Interviewer: What is the target, and where does the binder sit?

Designer: It is an LprI-like (lysozyme inhibitor) N-terminal domain-containing protein from Sphingomonadales. A helical minibinder of 87 residues lies across several of its helices and neighbouring loops. All structures and binding outcomes here are computed, and none has been measured.

Interviewer: Here is the target sequence: MIALVAMLVMSEPTPFWQKRSLELSETEASAWLAANYPDCEGPKPDDVRPYTVCLSETDFERAEAEMQREWVLTLARVRASEGSTGERSIQSKQRHWVVQRDRKCENFAKDFVVTYQGRKYMDCLAEMTTERTALLKSVAR

And the starting binder, our first template: MSEEYRKKVRELAEILGRILSAAGKSEEFVERFAEELDKQLDDFSEKYLPFFAEDLLAALLAFAPKMSEEEILEYARAYVEAMKKNA

Each design mutates the template, meaning the best binder so far. A53, in binder helix 3, touches target V9. Is A53L predicted to bind better or worse?

Designer: Worse. Leucine still touches V9, and binder M83 gains contact with target T115, so the contacts don't explain the drop.

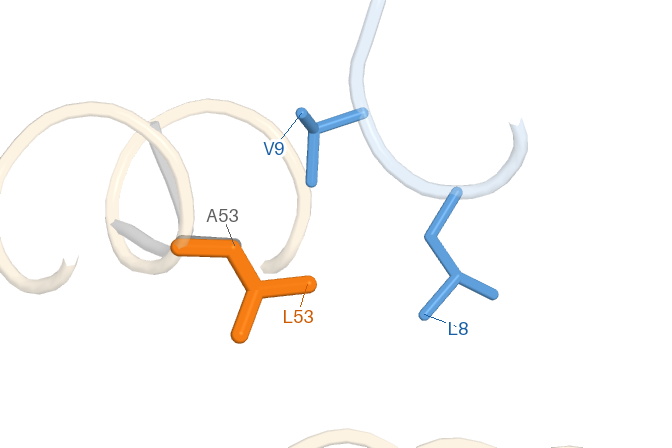
A53L near target L8 and V9, with the old side chain gray, the new one orange and target residues blue. Each close-up shows one of several predicted models, with close polar atoms joined by dashes; the discussion ignores those that don't recur across predictions.

Interviewer: A62, also in helix 3, rests against target L33 and Y51. Can A62P out-bind the template?

Designer: No, it is predicted to fall far short, with no reliable binding arrangement. Proline lacks a backbone amide hydrogen and probably distorts the helix.

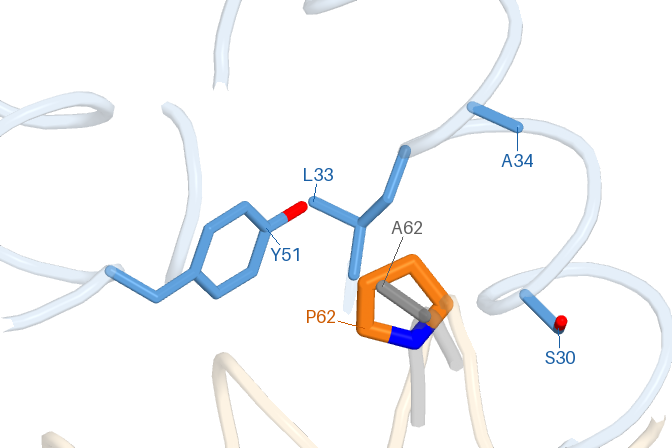
A62P overlaid on the template's pose, near target L33 and Y51.

Interviewer: Binder A59 meets target P43 and Y51. What does A59L do to predicted affinity?

Designer: Reduces it. Leucine keeps both partners, but binder K47 loses target V113. The extra bulk may nudge the helix out of place.

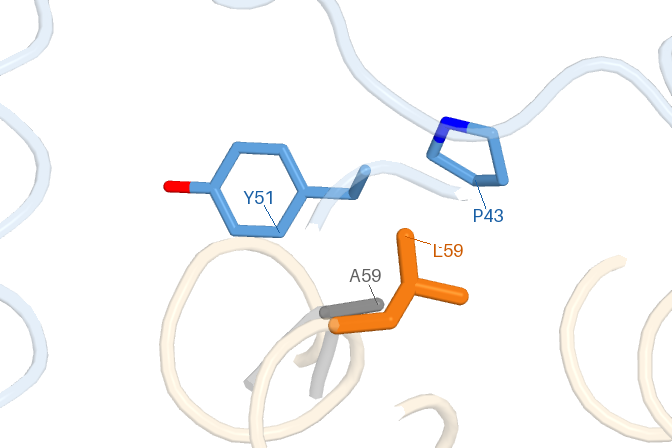
A59L beside target P43 and Y51.

Interviewer: F51, in binder helix 3, leans on target Y116. Does F51I enhance modelled binding?

Designer: No, it is essentially unaltered. Isoleucine also reaches Y116, suggesting that a hydrophobic side chain suffices without a ring. The template keeps F51.

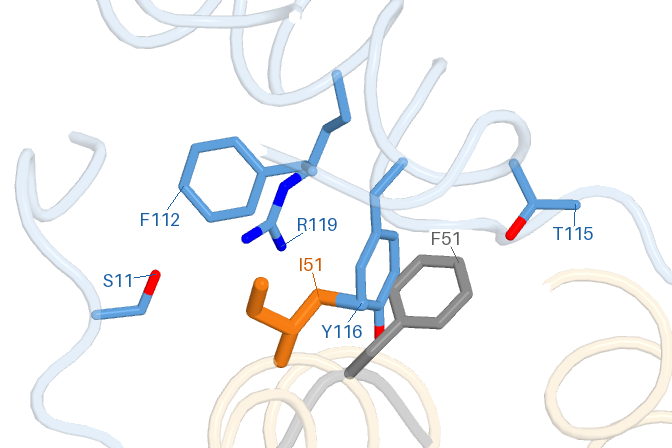
F51I near target F112, Y116 and R119.

Interviewer: Back to binder A62, against target L33 and Y51. Does A62E weaken the predicted interaction?

Designer: Yes, greatly, and no convincing complex emerges. A negative charge may be poorly accommodated beside those largely nonpolar side chains.

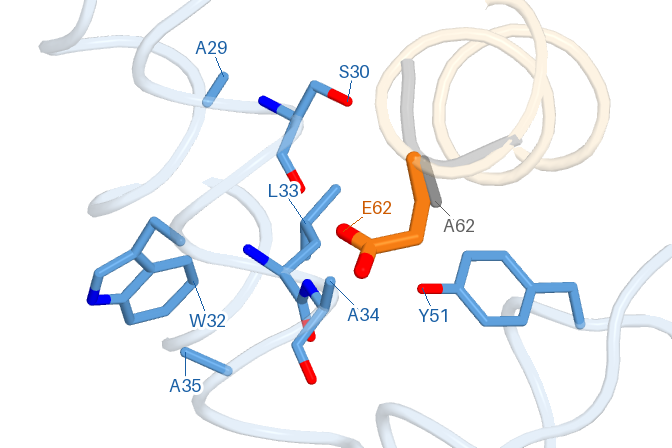
A62E overlaid on the template's pose, near target L33, A34 and Y51.

Interviewer: A22, in binder helix 1, contacts target E26. Does A22Y compromise predicted binding?

Designer: Yes. Tyrosine keeps that contact, and binder D55 gains a hydrogen bond to target Y116, yet the design does worse. The contacts offer no clear cause.

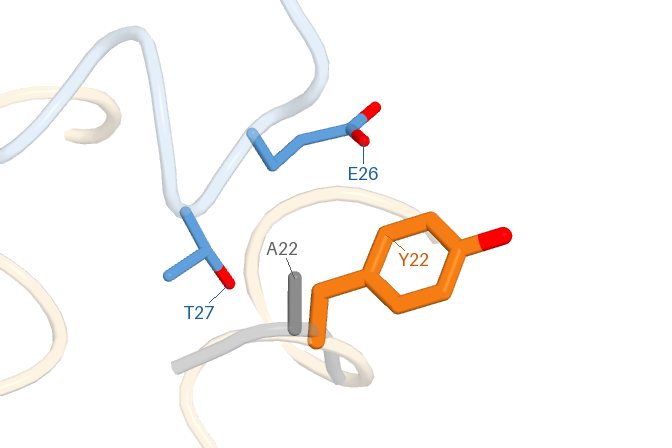
A22Y beside target E26 and T27.

Interviewer: Y79, in binder helix 4, lies against target P50. Should I expect better or worse binding from Y79M?

Designer: Much worse, and the modelled placement becomes uncertain. Aromatic rings stack well on proline, and flexible methionine probably cannot replace that flat surface.

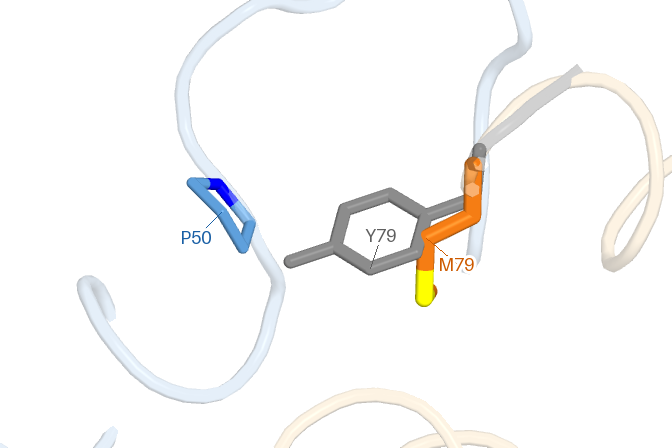
Y79M overlaid on the template's pose, near target P50.

Interviewer: R18, in binder helix 1, only grazes target M1, L4 and E26. Can R18A beat the template?

Designer: No, it falls short in the prediction. Alanine retains just a faint contact with E26. Arginine may contribute attraction to that acidic residue even without close packing.

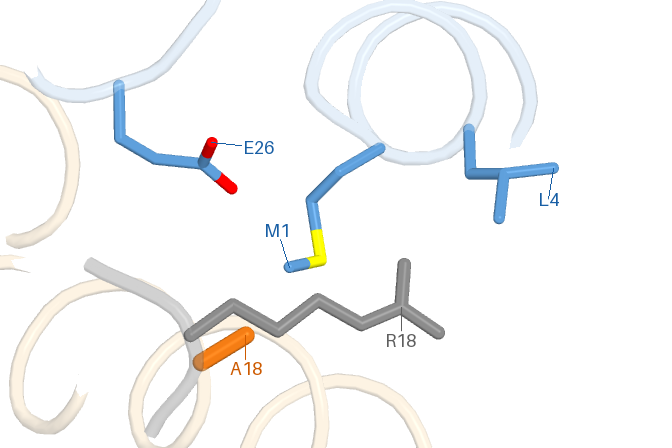
R18A near target M1, L4 and E26.

Interviewer: A58, in binder helix 3, nestles against target W17 and Y51. How does A58D affect computed affinity?

Designer: It reduces it sharply, leaving no dependable pose. Burying a carboxylate against those rings would strip away its water, and space is probably tight too.

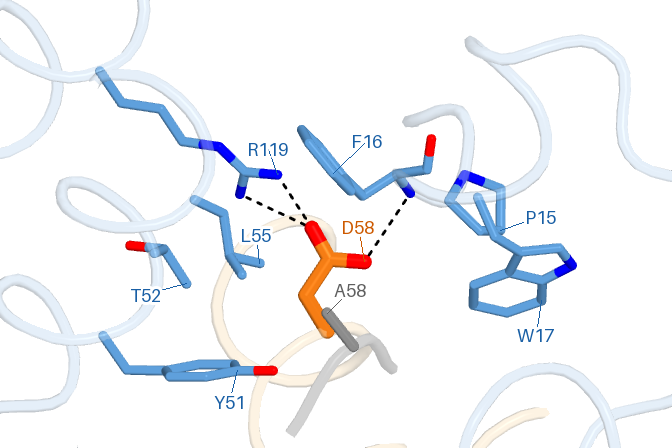
A58D among target W17, Y51, T52 and L55.

Interviewer: Binder L61 touches target E26 and A29, and its backbone hydrogen-bonds to target S30. Is predicted binding enhanced by L61I?

Designer: No, diminished. Isoleucine keeps the bond and A29, and now touches target M1 and S30, but loses E26. Branching nearer the backbone may fit this surface less well.

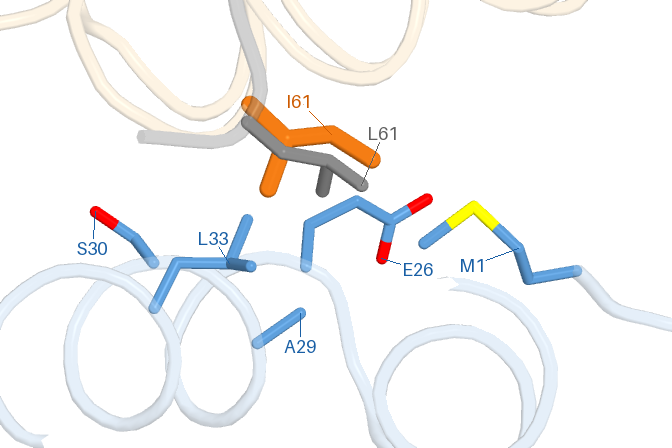
L61I near target M1, E26, A29 and S30.

Interviewer: Binder A22 again, next to target E26. Does A22L weaken the modelled interaction?

Designer: Yes. Leucine still meets E26, while binder K47 and N86 lose target V113 and T115, respectively. Both larger replacements do worse, which suggests this spot prefers a small residue.

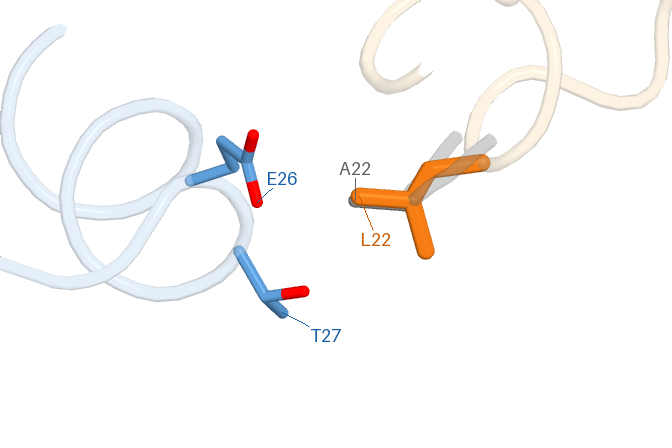
A22L beside target E26 and T27.

Interviewer: E54, in binder helix 3, touches target V9, hydrogen-bonds to target Y116 and forms a salt bridge with target R119. Does E54Y compromise binding?

Designer: Yes, severely, in the prediction, which finds no trustworthy pose. Tyrosine can hydrogen-bond, but it has no negative charge to pair with R119, a likely cause.

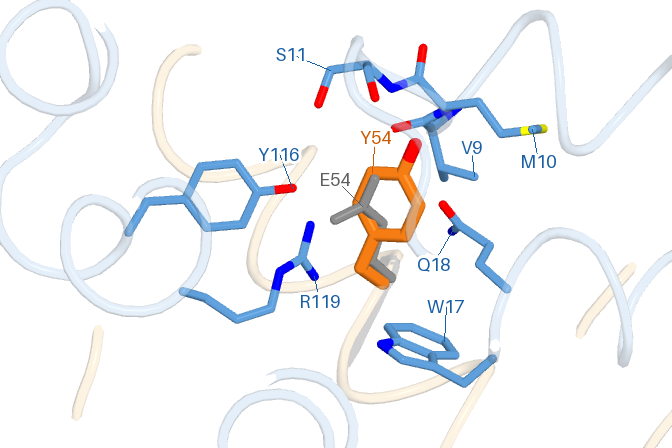
E54Y overlaid on the template's pose, near target V9, Y116 and R119.

Interviewer: Binder D55 contacts target P50 and T52, hydrogen-bonding to the T52 side chain and the backbone of target Y51 and T52. Is D55M expected to bind better or worse?

Designer: Far worse, with no well-defined complex. Methionine cannot reproduce the carboxylate's hydrogen bonds, which probably anchor helix 3.

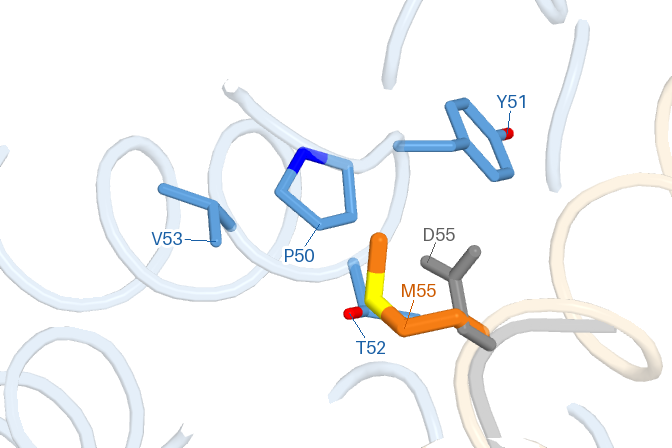
D55M overlaid on the template's pose, near target P50, Y51 and T52.

Interviewer: Returning to binder E54 and its target partners V9, Y116 and R119, can E54F outdo the template?

Designer: No, it is predicted to fall well behind, again without a credible pose. Phenylalanine offers neither charge nor a hydrogen-bonding group, consistent with those interactions mattering.

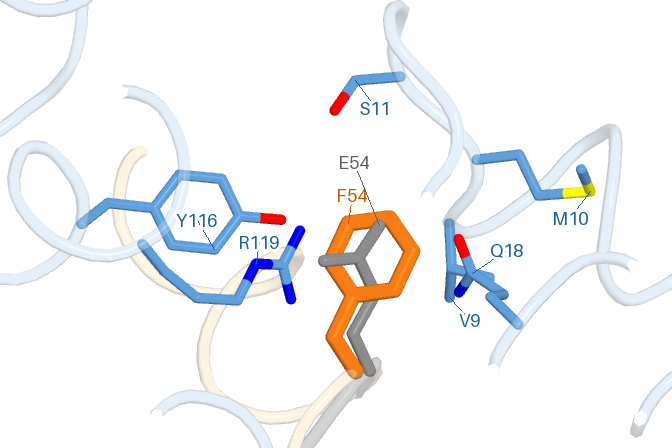
E54F overlaid on the template's pose, near target V9, Y116 and R119.

Interviewer: What does A62R do to predicted affinity, where the binder's alanine meets target L33 and Y51?

Designer: Raises it, so this becomes the template. Arginine keeps both contacts, adds target A34, and hydrogen-bonds through its backbone to target S30. Binder D55 also gains a hydrogen bond to target Y116. Arginine's long stem can plausibly cover nonpolar surface while its charge stays in water, something the shorter, acidic glutamate may not manage.

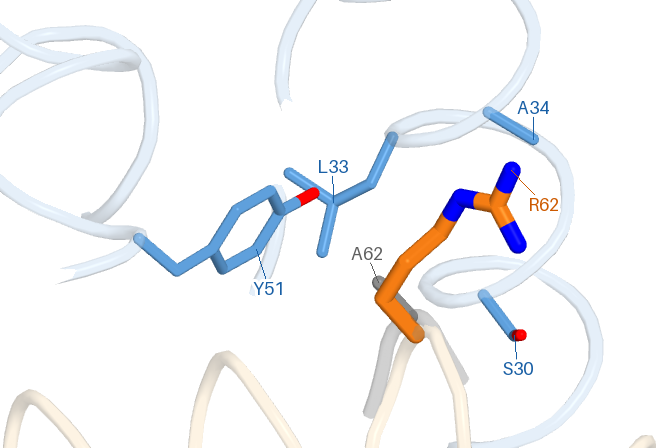
A62R beside target S30, L33, A34 and Y51.

Interviewer: Binder L61 now touches target E26, A29 and L33, with its backbone bond to S30. Does L61F enhance computed binding?

Designer: No, it is greatly diminished. The ring keeps E26 and the bond and reaches target M1, but loses A29 and L33. Binder D55 trades its bond to target Y116 for contacts with target P50 and the Y51 and T52 backbone. As with isoleucine, shape seems to matter more than hydrophobicity alone.

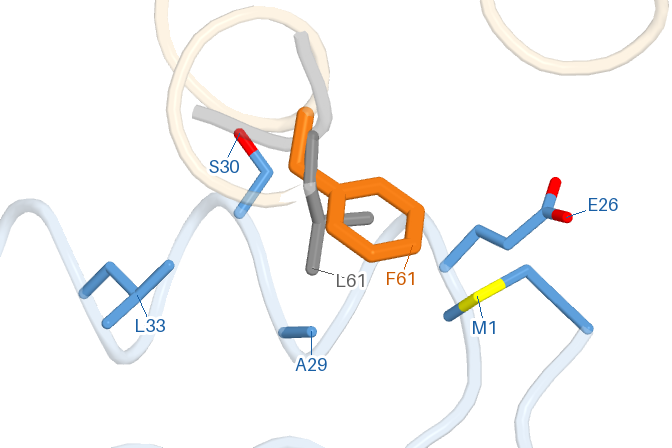
L61F near target M1, E26, A29 and L33.

Interviewer: In this template, binder E54 touches target V9 and pairs with target R119. Does E54S weaken the predicted interaction?

Designer: Yes, drastically, and the binder has no reliable placement. Small, polar serine fares as poorly as the aromatics, pointing to lost charge and reach more than crowding.

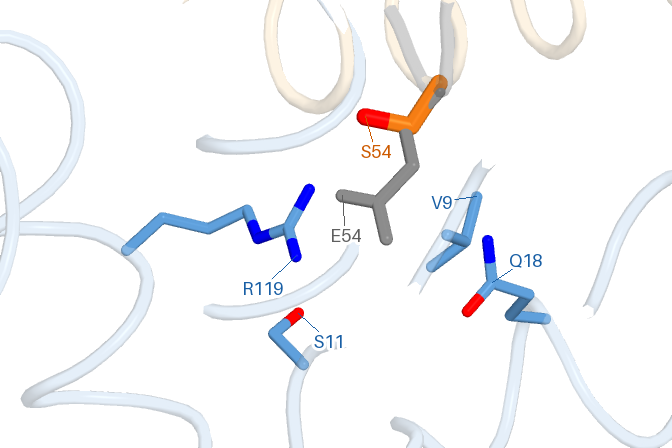
E54S overlaid on the template's pose, near target V9 and R119.

Interviewer: L57, in binder helix 3, contacts target V5. Does L57R compromise modelled binding?

Designer: No, it's an improvement, and joins A62R in the template. Arginine leaves V5, lies against target L22 and hydrogen-bonds to both the side chain and backbone of target S21. Elsewhere, binder I19 meets target E26, binder F51 meets target S11, and binder Y79 hydrogen-bonds to target Y116. The gain probably comes from reaching polar partners unavailable to leucine, perhaps helped by those adjustments.

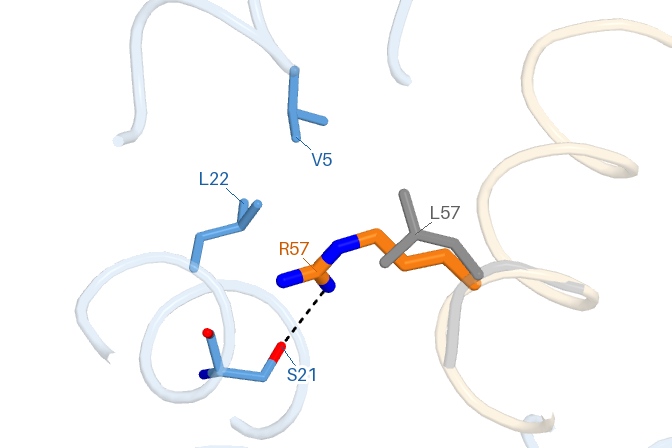
L57R near target V5, S21 and L22.

Interviewer: Y48, in binder helix 3, rests on target V113. Is Y48D predicted to bind better or worse?

Designer: Neither, it's about the same. Aspartate hardly reaches V113, so that contact seems to contribute little. The template keeps Y48.

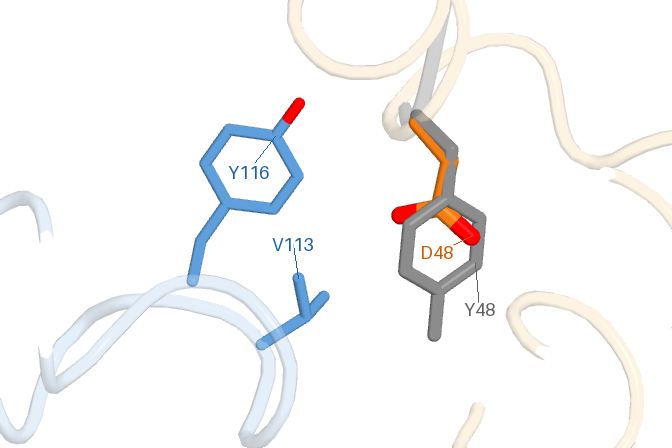
Y48D near target V113 and Y116.

Interviewer: Which design is best overall?

Designer: L57R+A62R. It is predicted to bind far better than the starting binder, with a confidently modelled interface. Its sequence is: MSEEYRKKVRELAEILGRILSAAGKSEEFVERFAEELDKQLDDFSEKYLPFFAEDLRAALLRFAPKMSEEEILEYARAYVEAMKKNA

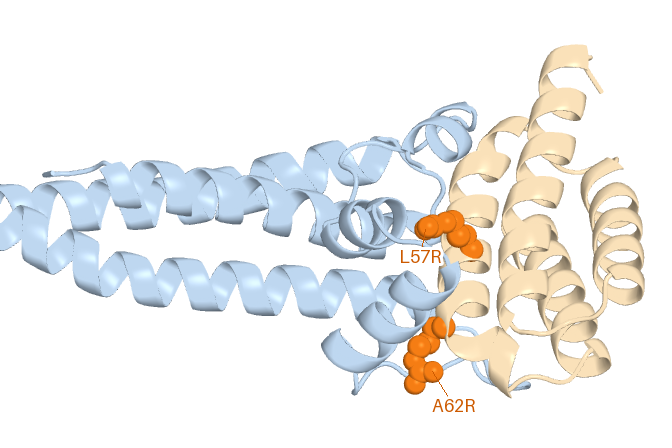
The final complex, with the target pale blue, the binder pale orange and the L57R+A62R side chains as orange spheres.

Interviewer: What does this target want from a binder?

Designer: The predictions favor an interface carried by binder helix 3, with acidic E54 and D55. In the final model both pair with target R119, while E54 hydrogen-bonds to target S11 and D55 to target T52 and Y116. They also favor arginine at 57, reaching target S21, and at 62, covering target L33, A34 and Y51.

For packing, they favor alanine at binder 58 and 59 against target Y51, leucine at 61 against target A29 and L33, and tyrosine at 79 on target P50. Binder R18 is worth keeping, while 48 and 51 each tolerate the replacement tried.

They argue against removing the charge at binder 54 or 55, putting an acid at 58 or 62 or proline at 62, reshaping L61, and enlarging the alanines at 22, 53 or 59.